Mutating an antibody Fv against a Rhizobium DUF4263 protein

How can an antibody grip a surface where acidic and basic side chains lie among hydrophobic ones? Nonpolar groups gain from being covered, while charged groups need partners to replace the water they lose. This site on the DUF4263 domain-containing protein from Rhizobium poses that problem across helices, strands and loops. All structures and binding effects described here are predicted by computation, and none is measured.

Target sequence: MERHVRTMLKLREIDRNFKRRSFNDGVYSATFPFVELANDKPVKILKPIYLGQDDPSRILDHGNKWLFTVNRLKQLLPRDIVFAVEGPTGQSSRRRAFQEAIDQFRASDIQVVDATREHELLEAVRS

Starting Fv: VH: EVQLQQSGAELVKPGASVKLSCKASGYTFTGFRSHWVKQRPGRGLEWIGRINSGNGYIKYNLKFKSKATLTVDKPSSTAYMQLSSLTSEDSAVYYCARGEIEGNYYFDYWGQGTTLTVSS VL: QAVVTQESALTTSPGETVTLTCRSSTGDIDFFYIVNWVQEKPRHLFTGLIGGTDNRKPGVPARFSGSLIGNKAALTITGAQTEDEAIYFCALQHQFPTVFGGGTKLTVL

A model of the two together, with the target as the first chain:
């Protein structure tokens, strides 16, 4: 999924605006694959996240990891954070877990976009 | 009960600025978002933006980003929208509406509207 | 920017079931869309009815229900009543901005 997003950004010639960056609060660290910089300051994060795991608990666990990461590092991160998400197909319980995860991202003011729709990704990057 | 009381009607000249208010009662103001909506006759409803009353995070409709400025005052439980460089296109009724942060009710309670008339 | 389309007007009778629909120009409405239904009664009396596609706000009569039907969001009134005469807006968000439909004027005769 990260490779798909990178390929899309390259085709639009906007990938050079985004760099891979790590953030560390002294105890916890995480690396984000797409961080937009303005005057060497982070201003936007784009994070591709796969939430199509084969059972609902794994979907929630993976979503909660990234929700925790953003909340833990919040004072270091830019305010403008976008999760580009690929969700499950089919099962209602996996879809319910997916919906719960993205609702919690939105409650933390994280923008959620469908990673499988290129024009939606571009709109989120530009906004 | 949940109430959103908006400021009174405004009559202003082109080029001026105006600050509209929306006072919330009956709920924990900092636990919700405040949305602003524009209504013109025959043109329906336009979403202007929202502000998280607890953390101050704002999202604007890009159409209004240079026109509107959203703020909150936590002690008074009041949301504000300032509209700048007014033109006749800004004449409308403006609403505030409450939205959940956790959940999907984005417009569950509405203010009564404030009529803004921009007249030369 | 998306265009959100609703029926301009519908007429029903007390006791009948009526369904209002809402469609986005950007594609089929799925669970990435946040769907809200809002009622406007005379003198700019707005209230939310439905959030998250199908979640009825507490205090809203059980005759109101929300769903997805095919590629559209839907508001169904099962057993319409004369006080249901109003304008109904859908509001859709899957990106920013949130976009309102043009509203459906429901007449109950």

Numbering is sequential along each chain, with no antibody scheme applied. Binder residues carry the prefix VH or VL, and unprefixed residues belong to the target. Each mutant is made from the reference, the best design so far, and compared with it.

1. What does VL I34L do in CDR-L1? It is expected to reduce affinity sharply. The isoleucine rests against target R106, but the mutant cannot be placed reliably on the target, so the leucine's contacts are unknown. Since the two side chains are isomers, the position of the branch may be what matters.

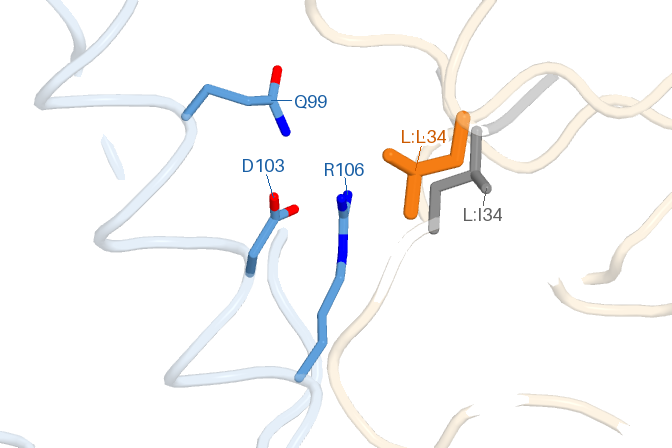
VL I34L, overlaid on the earlier pose, with the old side chain in gray, the new one in orange and target Q99, D103 and R106 in blue. In every panel, a dashed line is a polar contact in that particular model; the description keeps to bonds found in a majority of the models.

2. How does VL F32D fare in the same loop? It is predicted to be severely damaging. The phenylalanine lies against target F98, V112, V113 and D114, and its backbone hydrogen-bonds to R106. No dependable binding mode emerges for the mutant. Aspartate plausibly suits neither the nonpolar patch nor the negative charge of D114.

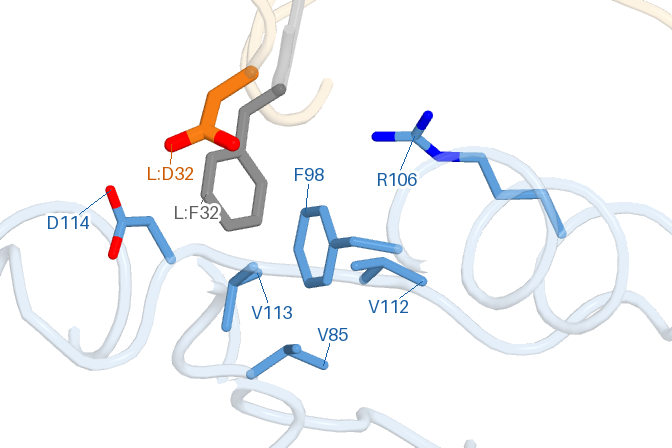
VL F32D, overlaid on the earlier pose, among target F98, R106, V112, V113 and D114.

3. What happens when VL F96Y adds a hydroxyl in CDR-L3? The result is a large predicted loss. The original ring sits against target Q111. The hydroxyl may lack room or a partner there, although the mutant's placement is too uncertain to tell.

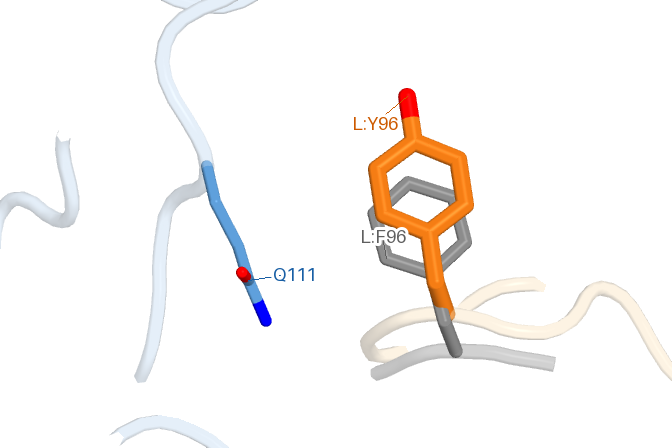
VL F96Y beside target Q111.

4. What is the effect of VH N104R in CDR-H3? It is expected to enhance affinity, and this mutant becomes the reference. The asparagine hydrogen-bonds to target D103, whereas arginine forms a salt bridge with it and also leans on Q99. The charge pairing apparently outweighs any repulsion from nearby R106.

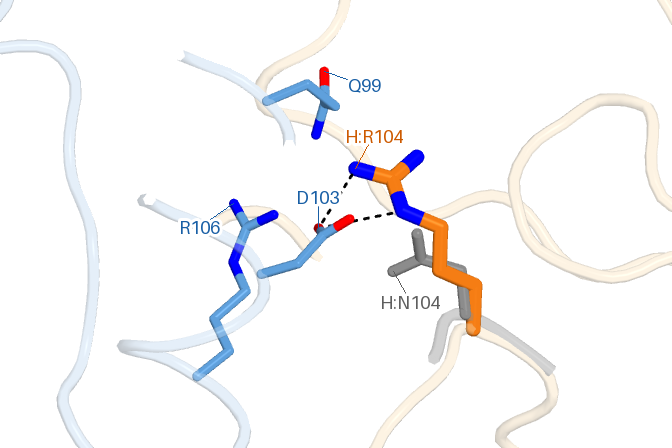
VH N104R with target Q99, D103 and R106.

5. What comes of pairing VH S53N/N55T in CDR-H2? The pair is predicted to be beneficial, and both mutations are carried forward. VH position 53 has no persistent target contact before or after. At VH 55, the asparagine's hydrogen bond to target D109 gives way to one from the threonine's backbone to R79. This mutant alone cannot divide the credit.

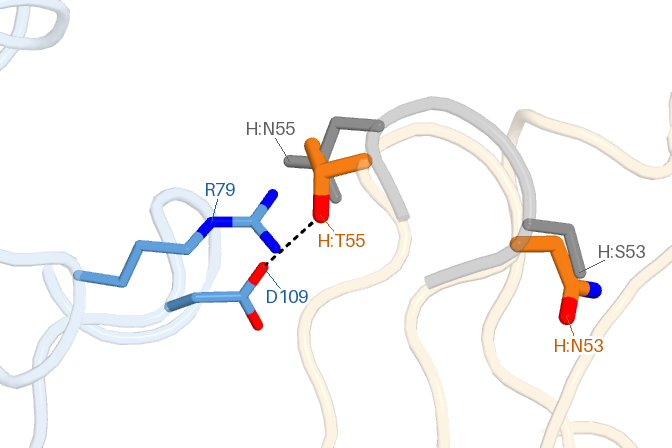
VH S53N/N55T with target R79 and D109.

6. Does VH Y106D in CDR-H3 make a difference? It is predicted to be neutral and is not kept. The tyrosine only grazes target R106, and the aspartate makes no lasting contact despite its complementary charge. VH R104 gains packing against target D103, with no evident net benefit.

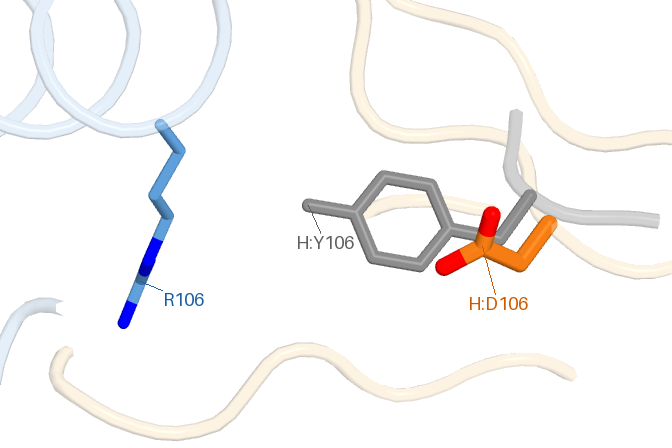
VH Y106D near target R106.

7. How does a small hydrophobic side chain perform in VL F32V? A large loss of affinity is predicted. Valine keeps the backbone hydrogen bond to target R106 but loses the packing against F98, V112, V113 and D114, probably because it is too short. A new hydrogen bond from the VL D28 backbone to target R117 does not compensate.

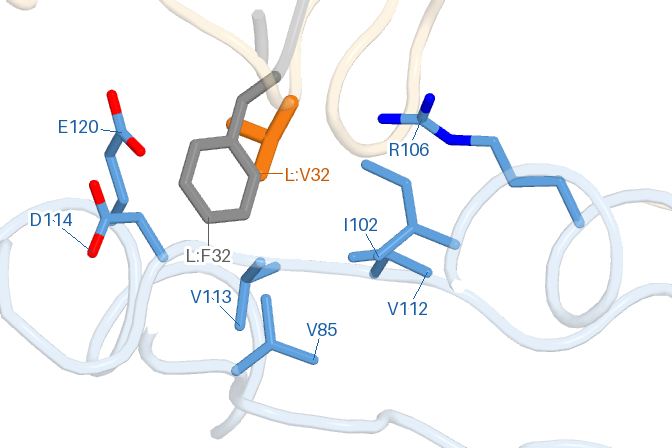
VL F32V with target V85, I102, R106, V112, V113 and D114.

8. What about VH Y57V in CDR-H2? It is predicted to be strongly deleterious. Valine touches target R79 and D109 as tyrosine does. The mutant even gains a hydrogen bond from the VH G56 backbone to R79 and a salt bridge from VH K59 to D80. These contacts do not explain the loss, though the ring's broader surface may matter.

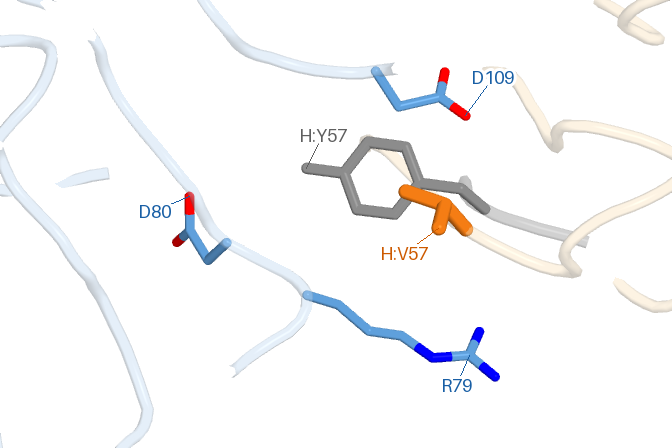
VH Y57V with target R79, D80 and D109.

9. What follows from changing both chains with VH R104D/VL F32I? Affinity is expected to fall steeply, and the mutant has no trustworthy placement. An acid replaces the arginine that pairs with target D103, while isoleucine replaces the ring that covers F98 and V112 through D114. Charge repulsion and poorer packing are both plausible, but their shares cannot be separated.

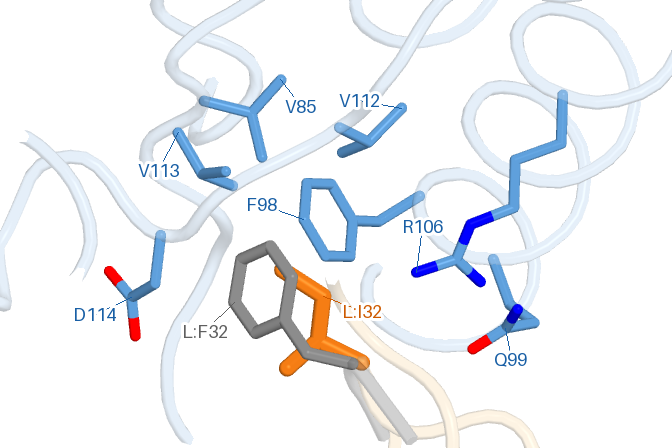
The VL F32I mutation with target V85, F98, R106, V112, V113 and D114.

10. What if VH T55N restores the original asparagine? This is predicted to be deleterious. The backbone hydrogen bond to target R79 disappears and the bond to D109 returns. Because VH N53 stays in place, this mutant isolates VH 55 and favors threonine in this background, perhaps because it shapes the loop to meet R79.

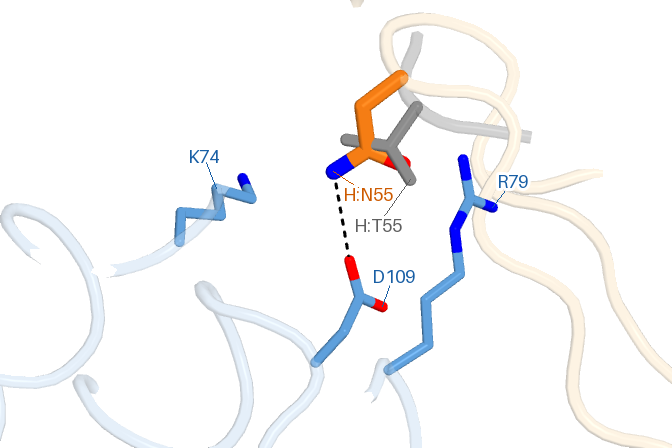
VH T55N with target K74, R79 and D109.

11. How does CDR-L1 respond to VL F32P? The mutation is predicted to be highly damaging. Like valine, proline retains the backbone hydrogen bond to target R106 and gives up the ring's packing, which is the likely cause. VL Y33 gains a hydrogen bond to target E120, and VL D30 no longer sits near the like-charged D114, but these changes do not offset the loss.

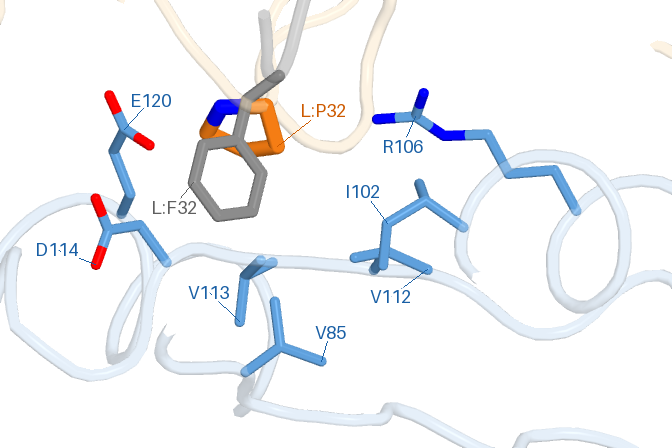
VL F32P with target V85, R106, V112, V113, D114 and E120.

12. What does VH Y105I do in CDR-H3? It brings a predicted gain and joins the reference. Neither side chain holds a stable contact with the target, but elsewhere VL Q95 acquires a hydrogen bond to target Q111. The benefit may be indirect, arising from loop shape or from the way VH and VL fit together.

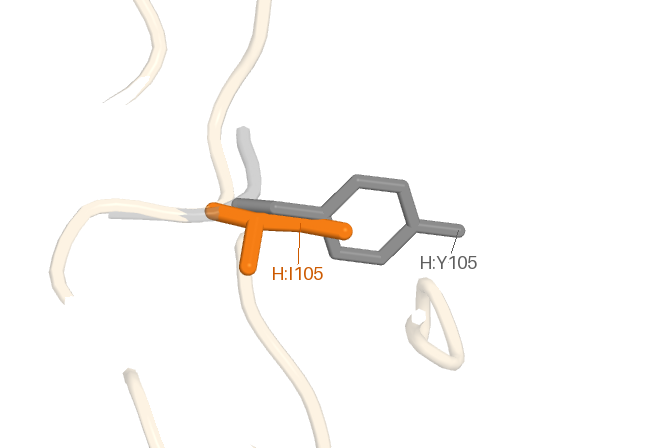
VH Y105I, with no target residue near enough to be drawn.

13. What happens when VH R33G removes a side chain from CDR-H1? It is expected to reduce affinity greatly. The arginine forms a salt bridge with target D109 and a hydrogen bond to the backbone of R106. Without it, no convincing complex is modelled, which suggests that it anchors this part of the interface.

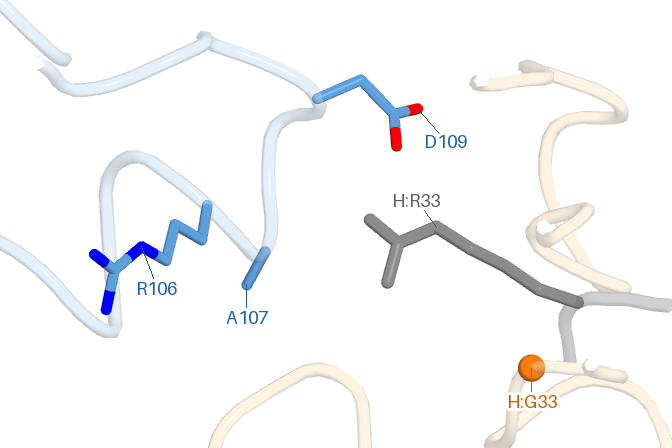
VH R33G with target R106, A107 and D109.

14. And what of a small polar residue there, in VH R33S? This too is a large predicted loss. Serine makes no sustained target contact, presumably lacking arginine's reach and charge. New hydrogen bonds from VH T55 to target D109 and from VH R104 to Q99, along with packing of VH E102 against A107, fail to make up for it.

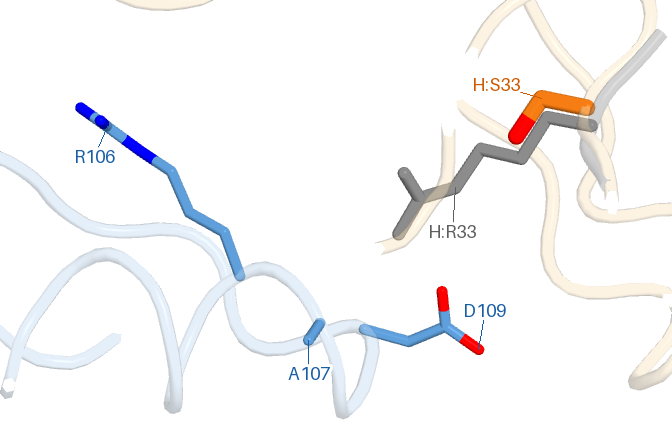
VH R33S with target R106, A107 and D109.

15. How does an amide compare with a ring in VH Y57Q? It is predicted to be damaging. Glutamine still lies against target D109 and adds a hydrogen bond to its backbone, but loses contact with R79. Since valine touches both residues and also fares poorly, the preference may be for tyrosine's broad, flat shape.

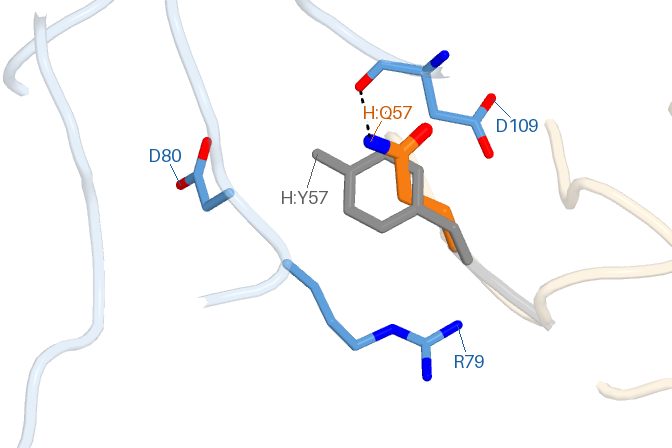
VH Y57Q with target R79, D80 and D109.

16. Does adding a positive charge with VL N55K matter? It is predicted to be tolerated, with no clear gain, so the reference stands. Neither asparagine nor lysine engages the target consistently from this CDR-L2 position, which probably leaves the charge little to act on.

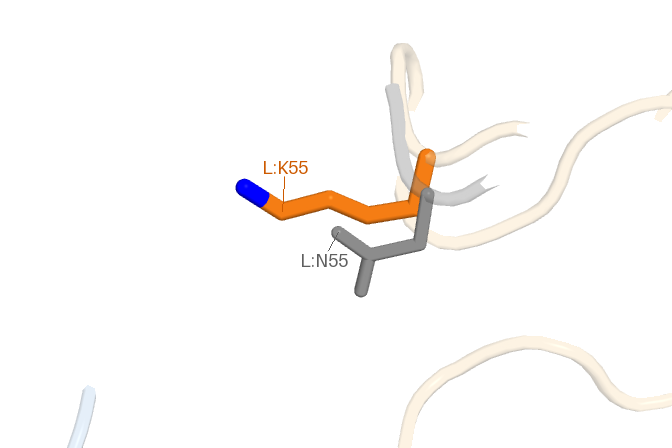
VL N55K, with no target residue close enough to appear.

17. What does extra bulk do in CDR-H2 with VH G56Y? Predicted affinity is essentially unchanged, and the mutation is not adopted. Glycine and tyrosine both merely brush target R79, so the ring seems to add little to the interface. Elsewhere, the salt bridge between VL D30 and target R117 is lost without an evident net cost.

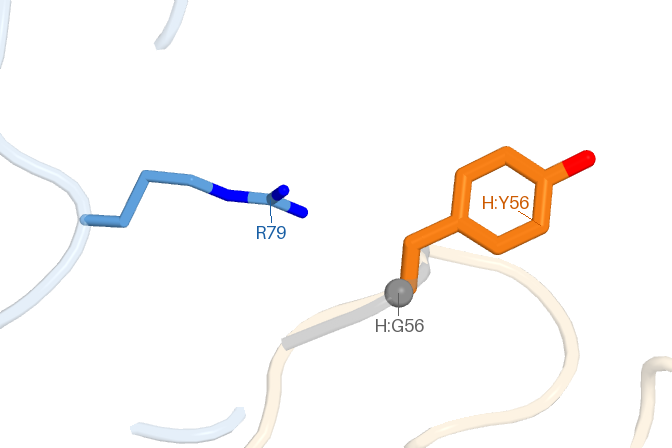
VH G56Y near target R79.

The best design overall is mutant 12, which carries VH S53N/N55T/N104R/Y105I and an unchanged VL. It represents a large predicted gain over the starting Fv, and its interface is modelled with moderate confidence.

Its sequence: VH: EVQLQQSGAELVKPGASVKLSCKASGYTFTGFRSHWVKQRPGRGLEWIGRINNGTGYIKYNLKFKSKATLTVDKPSSTAYMQLSSLTSEDSAVYYCARGEIEGRIYFDYWGQGTTLTVSS VL: QAVVTQESALTTSPGETVTLTCRSSTGDIDFFYIVNWVQEKPRHLFTGLIGGTDNRKPGVPARFSGSLIGNKAALTITGAQTEDEAIYFCALQHQFPTVFGGGTKLTVL

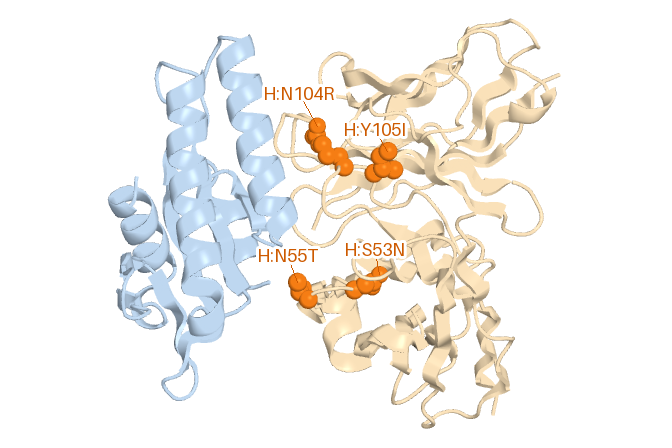
The whole final complex, with the target in pale blue, the binder in pale orange and the side chains that differ from the start as orange spheres.

What, then, does this target want from a binder? On the VL side, the predictions favor closely fitted hydrophobic side chains. Phenylalanine at VL 32 covers target V85, F98 and V112 through D114, while isoleucine at VL 34 meets R106 and phenylalanine at VL 96 meets Q111.

On the VH side, they favor arginines facing the target's acids, with VH 33 paired to D109 and VH 104 to D103. They also favor tyrosine at VH 57, lying against R79 and D109, and threonine at VH 55, whose backbone bonds to R79. Isoleucine is preferred to tyrosine at VH 105 despite making no direct contact, whereas the changes tried at VH 56, VH 106 and VL 55 offer little.

The predictions argue against replacing the rings at VL 32 or VH 57 with smaller side chains, and against shortening VH R33, even when new polar contacts appear elsewhere. They also warn against assuming that a conservative swap is safe at VL 34 or VL 96, where a shifted methyl group or an added hydroxyl is enough for a large predicted loss.